Point mutations in a minibinder against a GRAM domain-containing protein

The binder covers a target surface made up of an exposed strand edge, a neighbouring helical segment and the loops around them. The target is a GRAM domain-containing protein, possibly represented here by a single domain, and the binder has 91 residues. All structures and changes in binding are computed predictions rather than measurements.

Target sequence: MKFKRNITLQERLAKFTGHLVEINGAGLGLEPGRLQHVYKSSFIRVQGELFVPLSLQTIRVFDVKPPAVFRRVGIRTVFQSGKAFSNMKLVLIGSDFIEVQAKGKSPSRILFPLNQVEGIFPV

Starting binder sequence: MVELDVLRIEQGGYVEARLLVVDVESGMRLWYIFRRPKRPGDESELTEEAKREIARLAARYFPDARRDPGELAEIIQRFLAELQRAVRASF

Backbone model:
């Protein structure tokens, strides 16, 4: 698959250090915060708090330029049914996550741990 | 000191636990969420035995003594691995 890369979610997040991110998980109601540190282990620091990325539903990363190469997809997740993530621009498939460009005018990426993804469908 | 907040959340046919581990001395706050498909007979809350076991694990890995900053990441990782196994049976 031409979008597959040998990169983990942890390694990918390290490239976004300093960006504003939005952490989404069940029962979390957190405001976006700055990605301050990506540890070598399996956790990150956002606005003074630590998270385990693979335990989250999504991580949105703001201020990332639109991709030069993409494929339009819909994503079905375990936590939301229907067309919640329709017509997204697939950027890459890592070893344990997928990354898309979010819809809308503000350039952002959404990273989905693969354990949260039931399917990826062409548009 | 470490304070453990355990919440149980059911969403979309899954049973989820949300843990917040707080190191009161440094102000470190670690969020961890685990989940599994709901099984018949699952209770709506963690049992008191499970809550006590989680508290014992947190106290073992985050005692009141000073932490070596170079080892903190490894300690958290080992804690999360054991915690996931210990809590799985209570879901």
């Amino acid at each position: 698959m031409k979008f597959k890369r040998n990169i983990t979610l942890q390694e990918r997040l390290a490239k976004f250090t300093g960006h504003l991110v939005e952490i989404n998980g069940a029962g979390l109601g957190l405001e976006p915060g700055r990605l301050q540190h990506v540890y070598k282990s399996s956790f990150i620091r956002v606005q003074g708090e630590l998270f385990v990325p693979l335990s989250l539903q999504t991580i949105r990363v703001f201020d990332v330029k639109p991709p030069a190469v993409f494929r339009r997809v819909g994503i079905r997740t375990v936590f939301q049914s229907g067309k919640a993530f329709s017509n997204m621009k697939l950027v890459l498939i890592g070893s344990d996550f997928i990354e898309v460009q979010a819809k809308g005018k503000s350039p952002s990426r959404i990273l989905f741990p693969l354990n949260q993804v039931e399917g990826i469908f062409p548009v | 000191m470490v304070e453990l907040d355990v919440l149980r959340i059911e969403q979309g046919g899954y049973v989820e636990a949300r843990l917040l581990v707080v190191d009161v001395e440094s102000g470190m706050r670690l969020w961890y969420i685990f989940r599994r498909p709901k099984r018949p007979g699952d209770e709506s809350e963690l049992t008191e035995e499970a809550k006590r076991e989680i508290a014992r694990l947190a106290a073992r890995y985050f005692p009141d003594a000073r932490r070596d900053p170079g080892e903190l990441a490894e300690i958290i990782q080992r804690f999360l691995a054991e915690l996931q196994r210990a809590v799985r049976a209570s879901f």

In the starting model, the binder's third strand pairs with the target strand, with binder R29 and W31 making backbone hydrogen bonds to target L50. The binder's first two strands reach target A26, G27 and V78, and its second helix rests against target F43. Each mutant is made from, and compared with, the best design so far, called the template.

The W31Y mutant's predicted grip on the target is looser than before. In the template, binder W31 lies against target L28, E49 and F51 and forms a hydrogen bond with E49. The mutant cannot be placed reliably on the target, so its contacts are unknown. The smaller tyrosine ring may be unable to reproduce the fit of the indole.

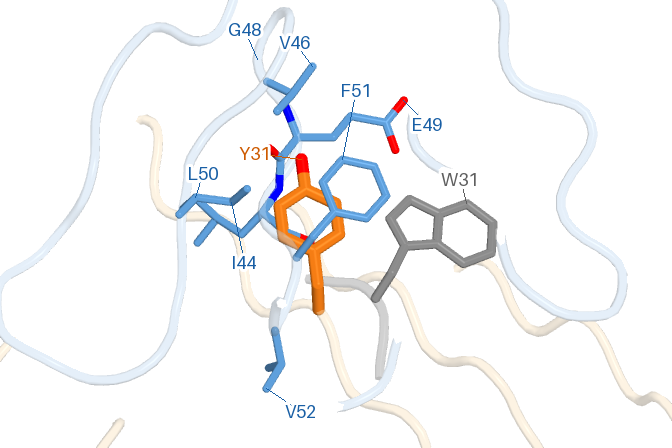
W31Y laid onto the earlier design's pose near target E49, L50 and F51, with the old side chain gray, the new one orange and target residues blue. Dashes in these pictures mark polar contacts in a single prediction; some don't hold up in repeat predictions, and the text doesn't count them.

The A73D mutant is assessed next, and its predicted binding is stronger than the template's. Both alanine and aspartate touch target F43 from the binder's second helix, while binder L7 replaces I9 against target A26. These contacts do not explain the gain, although a polar side chain may suit the nearby target loop. A73D is carried forward.

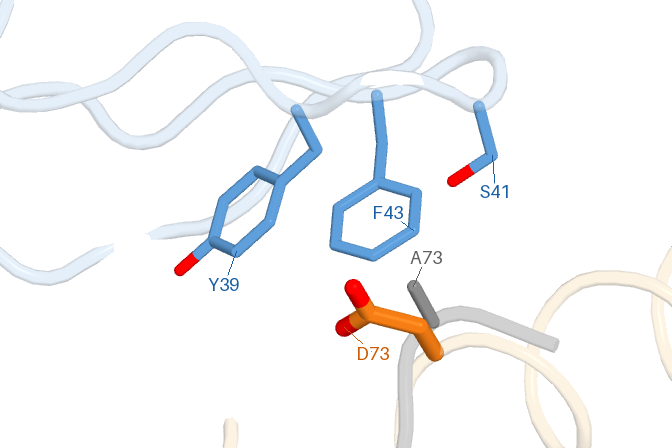
A73D with target Y39, S41 and F43.

If R29H is engineered into this binder, the target is expected to find it a far looser partner. Binder R29 forms a salt bridge with target E49 alongside its backbone pairing, and the mutant yields no dependable model of the complex. Histidine is shorter and mostly uncharged, so loss of the salt bridge is a plausible cause.

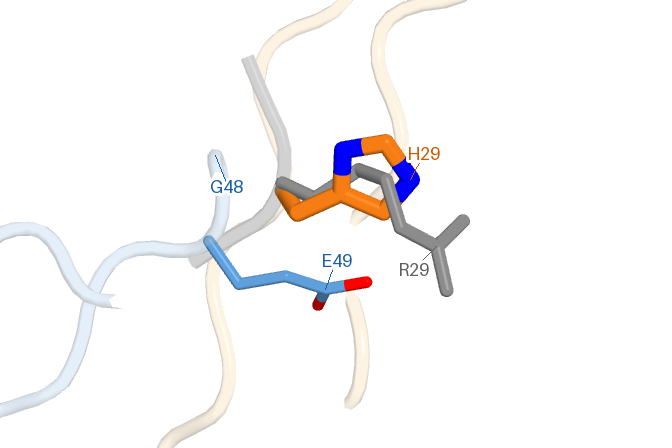
R29H laid onto the earlier design's pose, beside target G48 and E49.

Predicted binding with R29E worsens sharply. The mutation puts a negative charge where the binder's arginine pairs with target E49. The mutant's position on the target is uncertain, but repulsion between the acidic side chains would be consistent with the result.

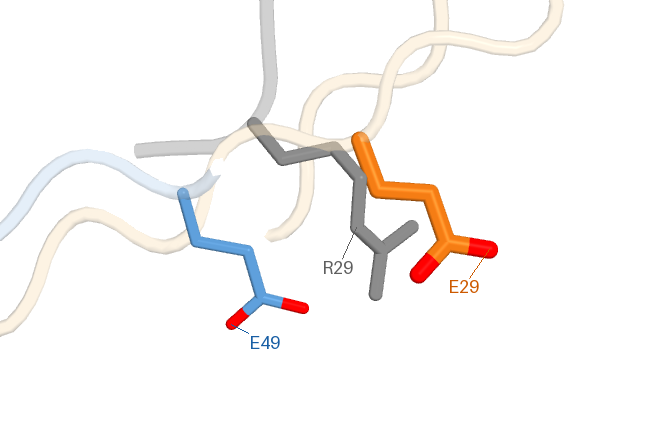
R29E beside target E49.

The mutation E16Y is made in the binder's second strand, and the predicted outcome is a large improvement. Tyrosine touches target A26 as glutamate does, but the binder shifts on the target. Binder I9 and I33 now meet A26, L7 leaves it, and binder Q11 gains a hydrogen bond to the backbone of target F79. An uncharged ring probably suits this nonpolar patch better than a carboxylate, and the shift may also contribute. The template becomes E16Y/A73D.

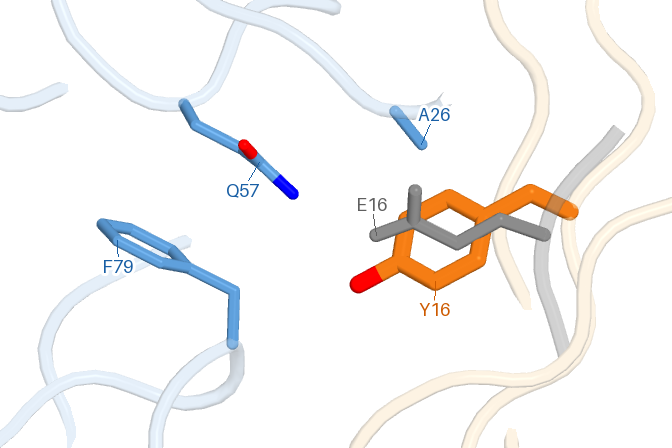
E16Y with target A26, Q57 and F79.

The D73I mutant holds the target less tightly in the prediction. In this template, binder D73 lies against target K40. Isoleucine instead meets target Y39 and F43, and binder L80 loses contact with target V52. The new hydrophobic contacts apparently do not compensate for removing an acidic group from beside the lysine and its loop.

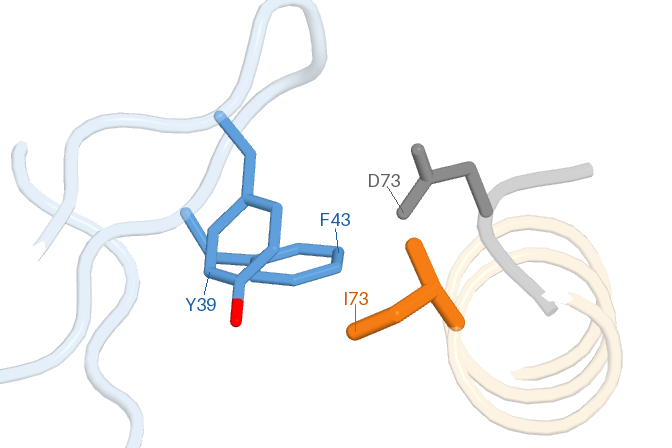
D73I with target Y39 and F43, the old binder laid onto the new pose.

For the L30P mutant, computed binding is much weaker than the template's. Binder L30 sits within the paired strand and contacts target F43 and L50, whereas no reliable arrangement emerges for the mutant. Proline lacks an amide hydrogen and restricts the backbone, so it probably distorts the strand as well as removing the leucine's packing.

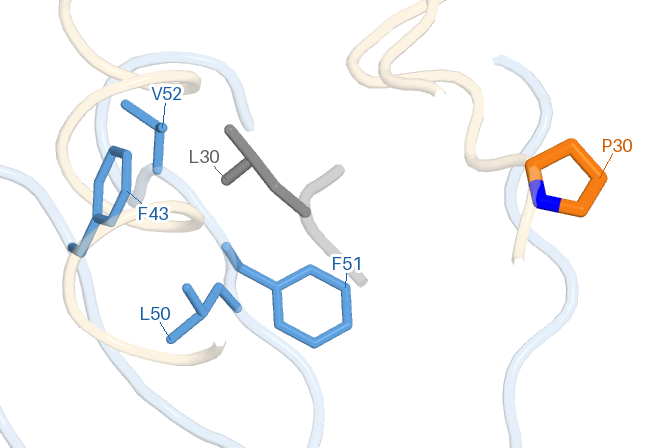
L30P laid onto the earlier design's pose, with target F43, L50, F51 and V52.

With R29I in the binder, the target is predicted to find it a looser partner. Isoleucine keeps the contact with target E49 and the backbone bond to target L50, and binder D73 gains a contact with target Y39. The salt bridge disappears, which suggests that the arginine's charge matters even when strand pairing survives.

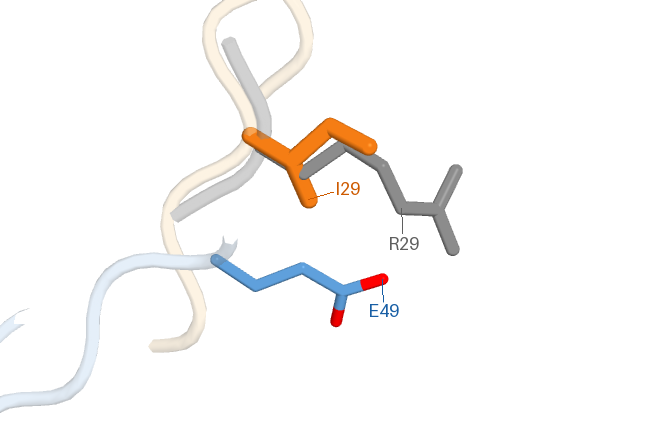
R29I beside target E49.

Modelled binding with I54H worsens greatly. Neither residue at this position in the binder's first helix makes a persistent target contact, yet binder D73 parts from target K40, and binder L80 from target F43 and V52. The effect appears indirect, perhaps because histidine disturbs internal packing that positions the second helix.

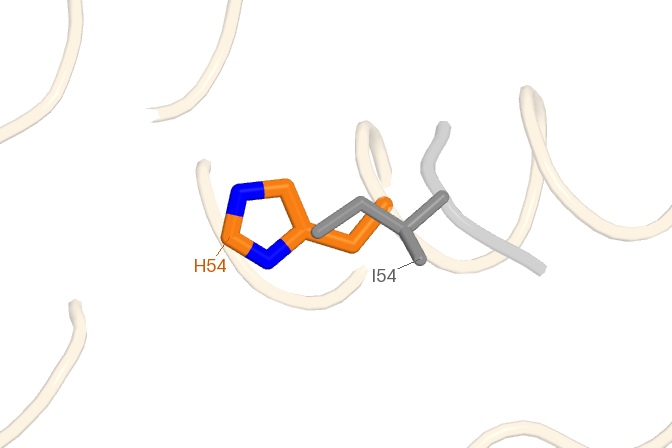
I54H, the old binder laid onto the new pose, with no target residue close enough to draw.

The binder receives R29Y, and the computed outcome is a steep decline in binding. The mutant has no trustworthy docked structure from which to read contacts. Tyrosine is large but cannot form arginine's salt bridge with target E49, so bulk seems a poor substitute for positive charge.

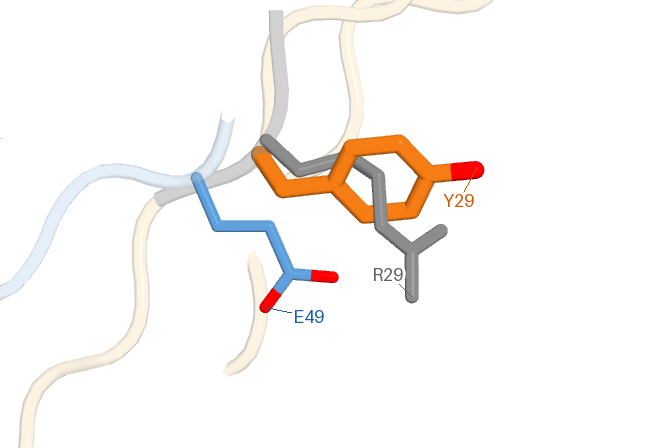
R29Y beside target E49.

The Y32S mutant's modelled grip is looser than the template's. Binder Y32, in the third strand, rests against target V52 and S55, which serine scarcely reaches. Backbone hydrogen bonds appear from binder W31 to target V52 and from binder I33 to target S55, but they seem insufficient to offset the lost aromatic packing.

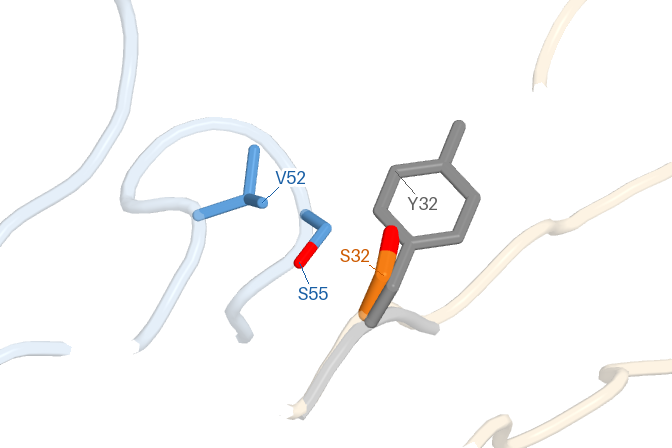
Y32S with target V52 and S55.

In the L80K mutant, predicted binding is far weaker than that of the template. Binder L80 extends from the second helix to target F43 and V52, while lysine finds no lasting contact. Binder D73 also loses target K40, although binder L30, R35 and Y61 gain target F51, V78 and S42, respectively. A charged side chain is probably unfavourable against this hydrophobic patch.

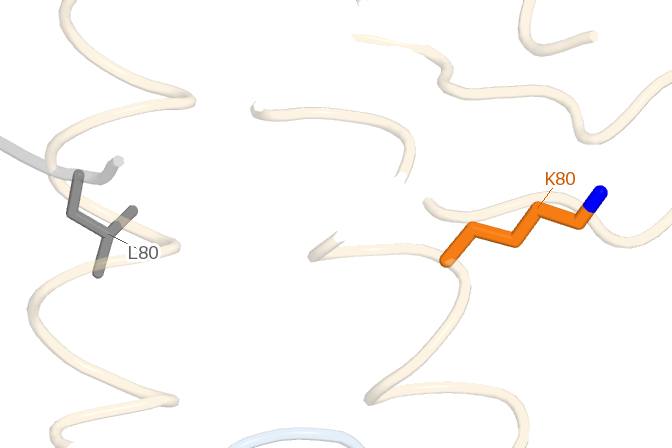
L80K, the old binder laid onto the new pose, with no target residue close enough to draw.

If I33Q is introduced, the target is expected to hold the binder much more loosely. Binder I33, in the third strand, fits against target G25, A26 and L28. Glutamine keeps G25 and A26 and adds a hydrogen bond to the A26 backbone, but it loses L28, and binder R18 no longer rests against target G27. Nonpolar contact with this loop appears to be worth more than the added bond.

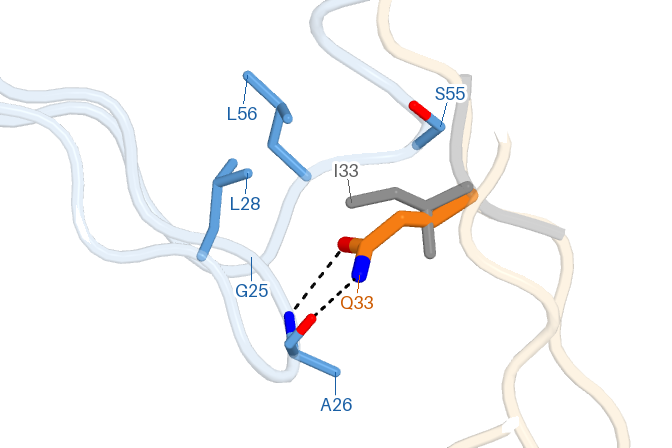
I33Q with target G25, A26, L28, S55 and L56.

Predicted binding with R29H, now made in the E16Y/A73D template, worsens. Histidine retains contact with target E49 and backbone pairing with target L50, but forms no salt bridge. Binder L30 and L80 lose target F43, and binder D73 moves from target K40 to Y39 and F43. The decline is smaller than in the earlier template, and again points to a need for positive charge.

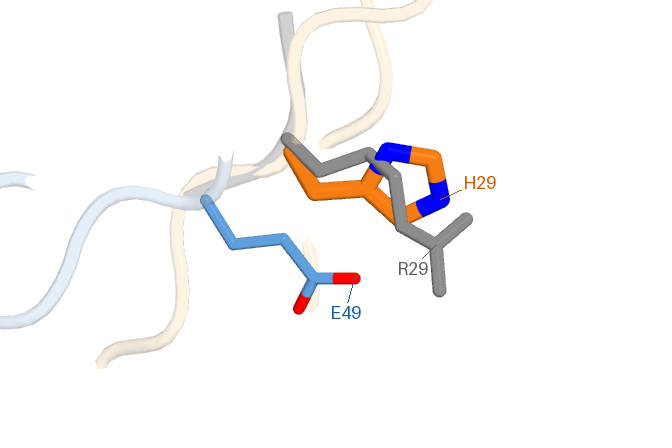
R29H beside target E49.

The mutation W31K is made, and the result is a large predicted decline. Lysine forms a salt bridge with target E49 and keeps target F51 and the backbone pairing, but loses target L28. Binder D73, I76 and L80 separate from target K40, F43 and V52, respectively, while binder L30 gains target F51 and binder Y61 gains target S42. Together with W31Y, this suggests that the site depends on tryptophan's broad ring.

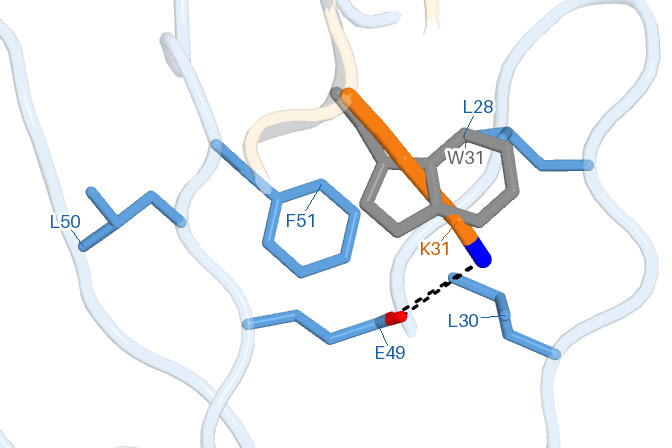
W31K with target L28, E49, L50 and F51.

The V87I mutant's predicted grip is tighter than before. Neither valine nor isoleucine steadily touches the target from this position in the second helix. Farther along the helix, binder D73 gains contact with target Y39 and a hydrogen bond to the target K40 backbone, while binder L30 and L80 lose target F43. The extra methylene may adjust how the helix sits, but the contacts do not establish a cause. V87I joins the template.

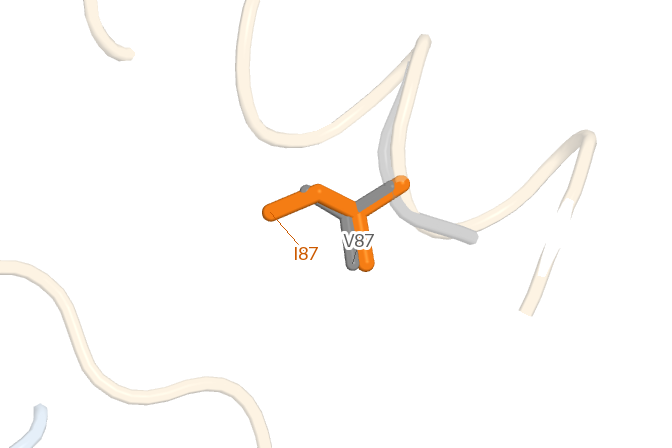
V87I, with no target residue close enough to draw.

For the D73S mutant, computed binding is weaker than the template's. Binder D73 here touches target Y39 and S41, with hydrogen bonds to the K40 and S41 backbones and the S41 side chain. Serine keeps only the packing against S41. Binder L30 and L80 regain target F43 and binder I76 meets S41, but these contacts apparently do not replace the carboxylate's hydrogen bonds.

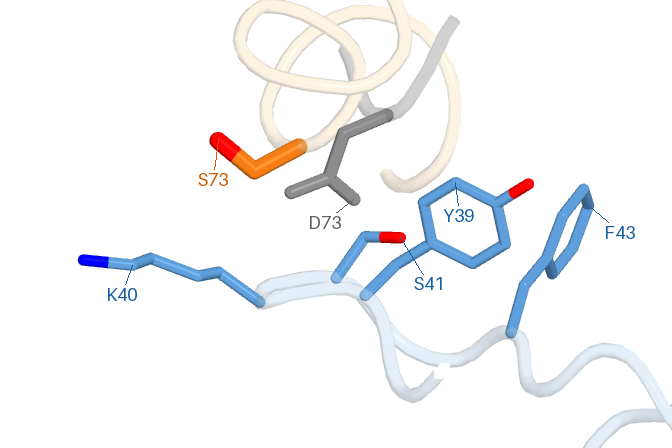
D73S with target Y39, K40, S41 and F43.

The best design overall is E16Y/A73D/V87I, which has a confidently modelled interface and is predicted to bind far better than the starting binder.

Final binder sequence: MVELDVLRIEQGGYVYARLLVVDVESGMRLWYIFRRPKRPGDESELTEEAKREIARLAARYFPDARRDPGELDEIIQRFLAELQRAIRASF

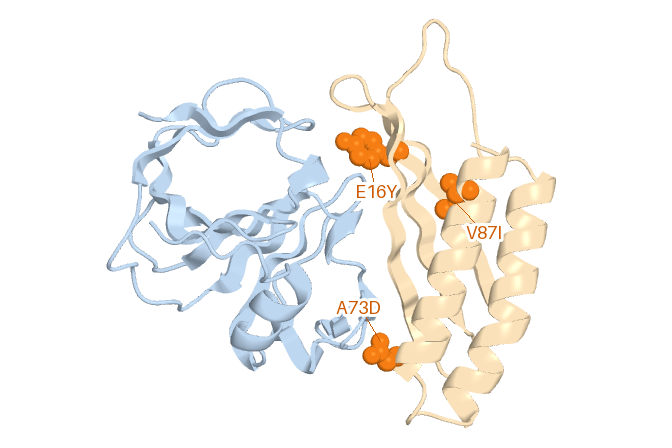
The whole final complex, with the target pale blue, the binder pale orange and the side chains changed by E16Y/A73D/V87I as orange spheres.

The predictions favor a binder that pairs a strand with the target at L50 and presents a particular set of side chains along it. These are arginine at binder position 29 for target E49, leucine at 30 against target L50, tryptophan at 31 across target L28, E49 and F51, an aromatic ring at 32 over target V52 and S55, and a nonpolar residue at 33 against the target loop from G25 to L28. Around the strand, they favor tyrosine at binder position 16 beside target A26, aspartate at 73 to hydrogen-bond with target K40 and S41, and a hydrophobic residue at 80 against target V52. Isoleucine is preferred at binder positions 54 and 87, probably for support within the fold.

The changes to avoid are proline in the paired strand, loss of the positive charge at binder position 29, replacement of the aspartate at 73, and smaller or more polar residues at the hydrophobic positions. In these models, a new hydrogen bond or salt bridge does not make up for the nonpolar packing lost at binder positions 31, 32 or 33.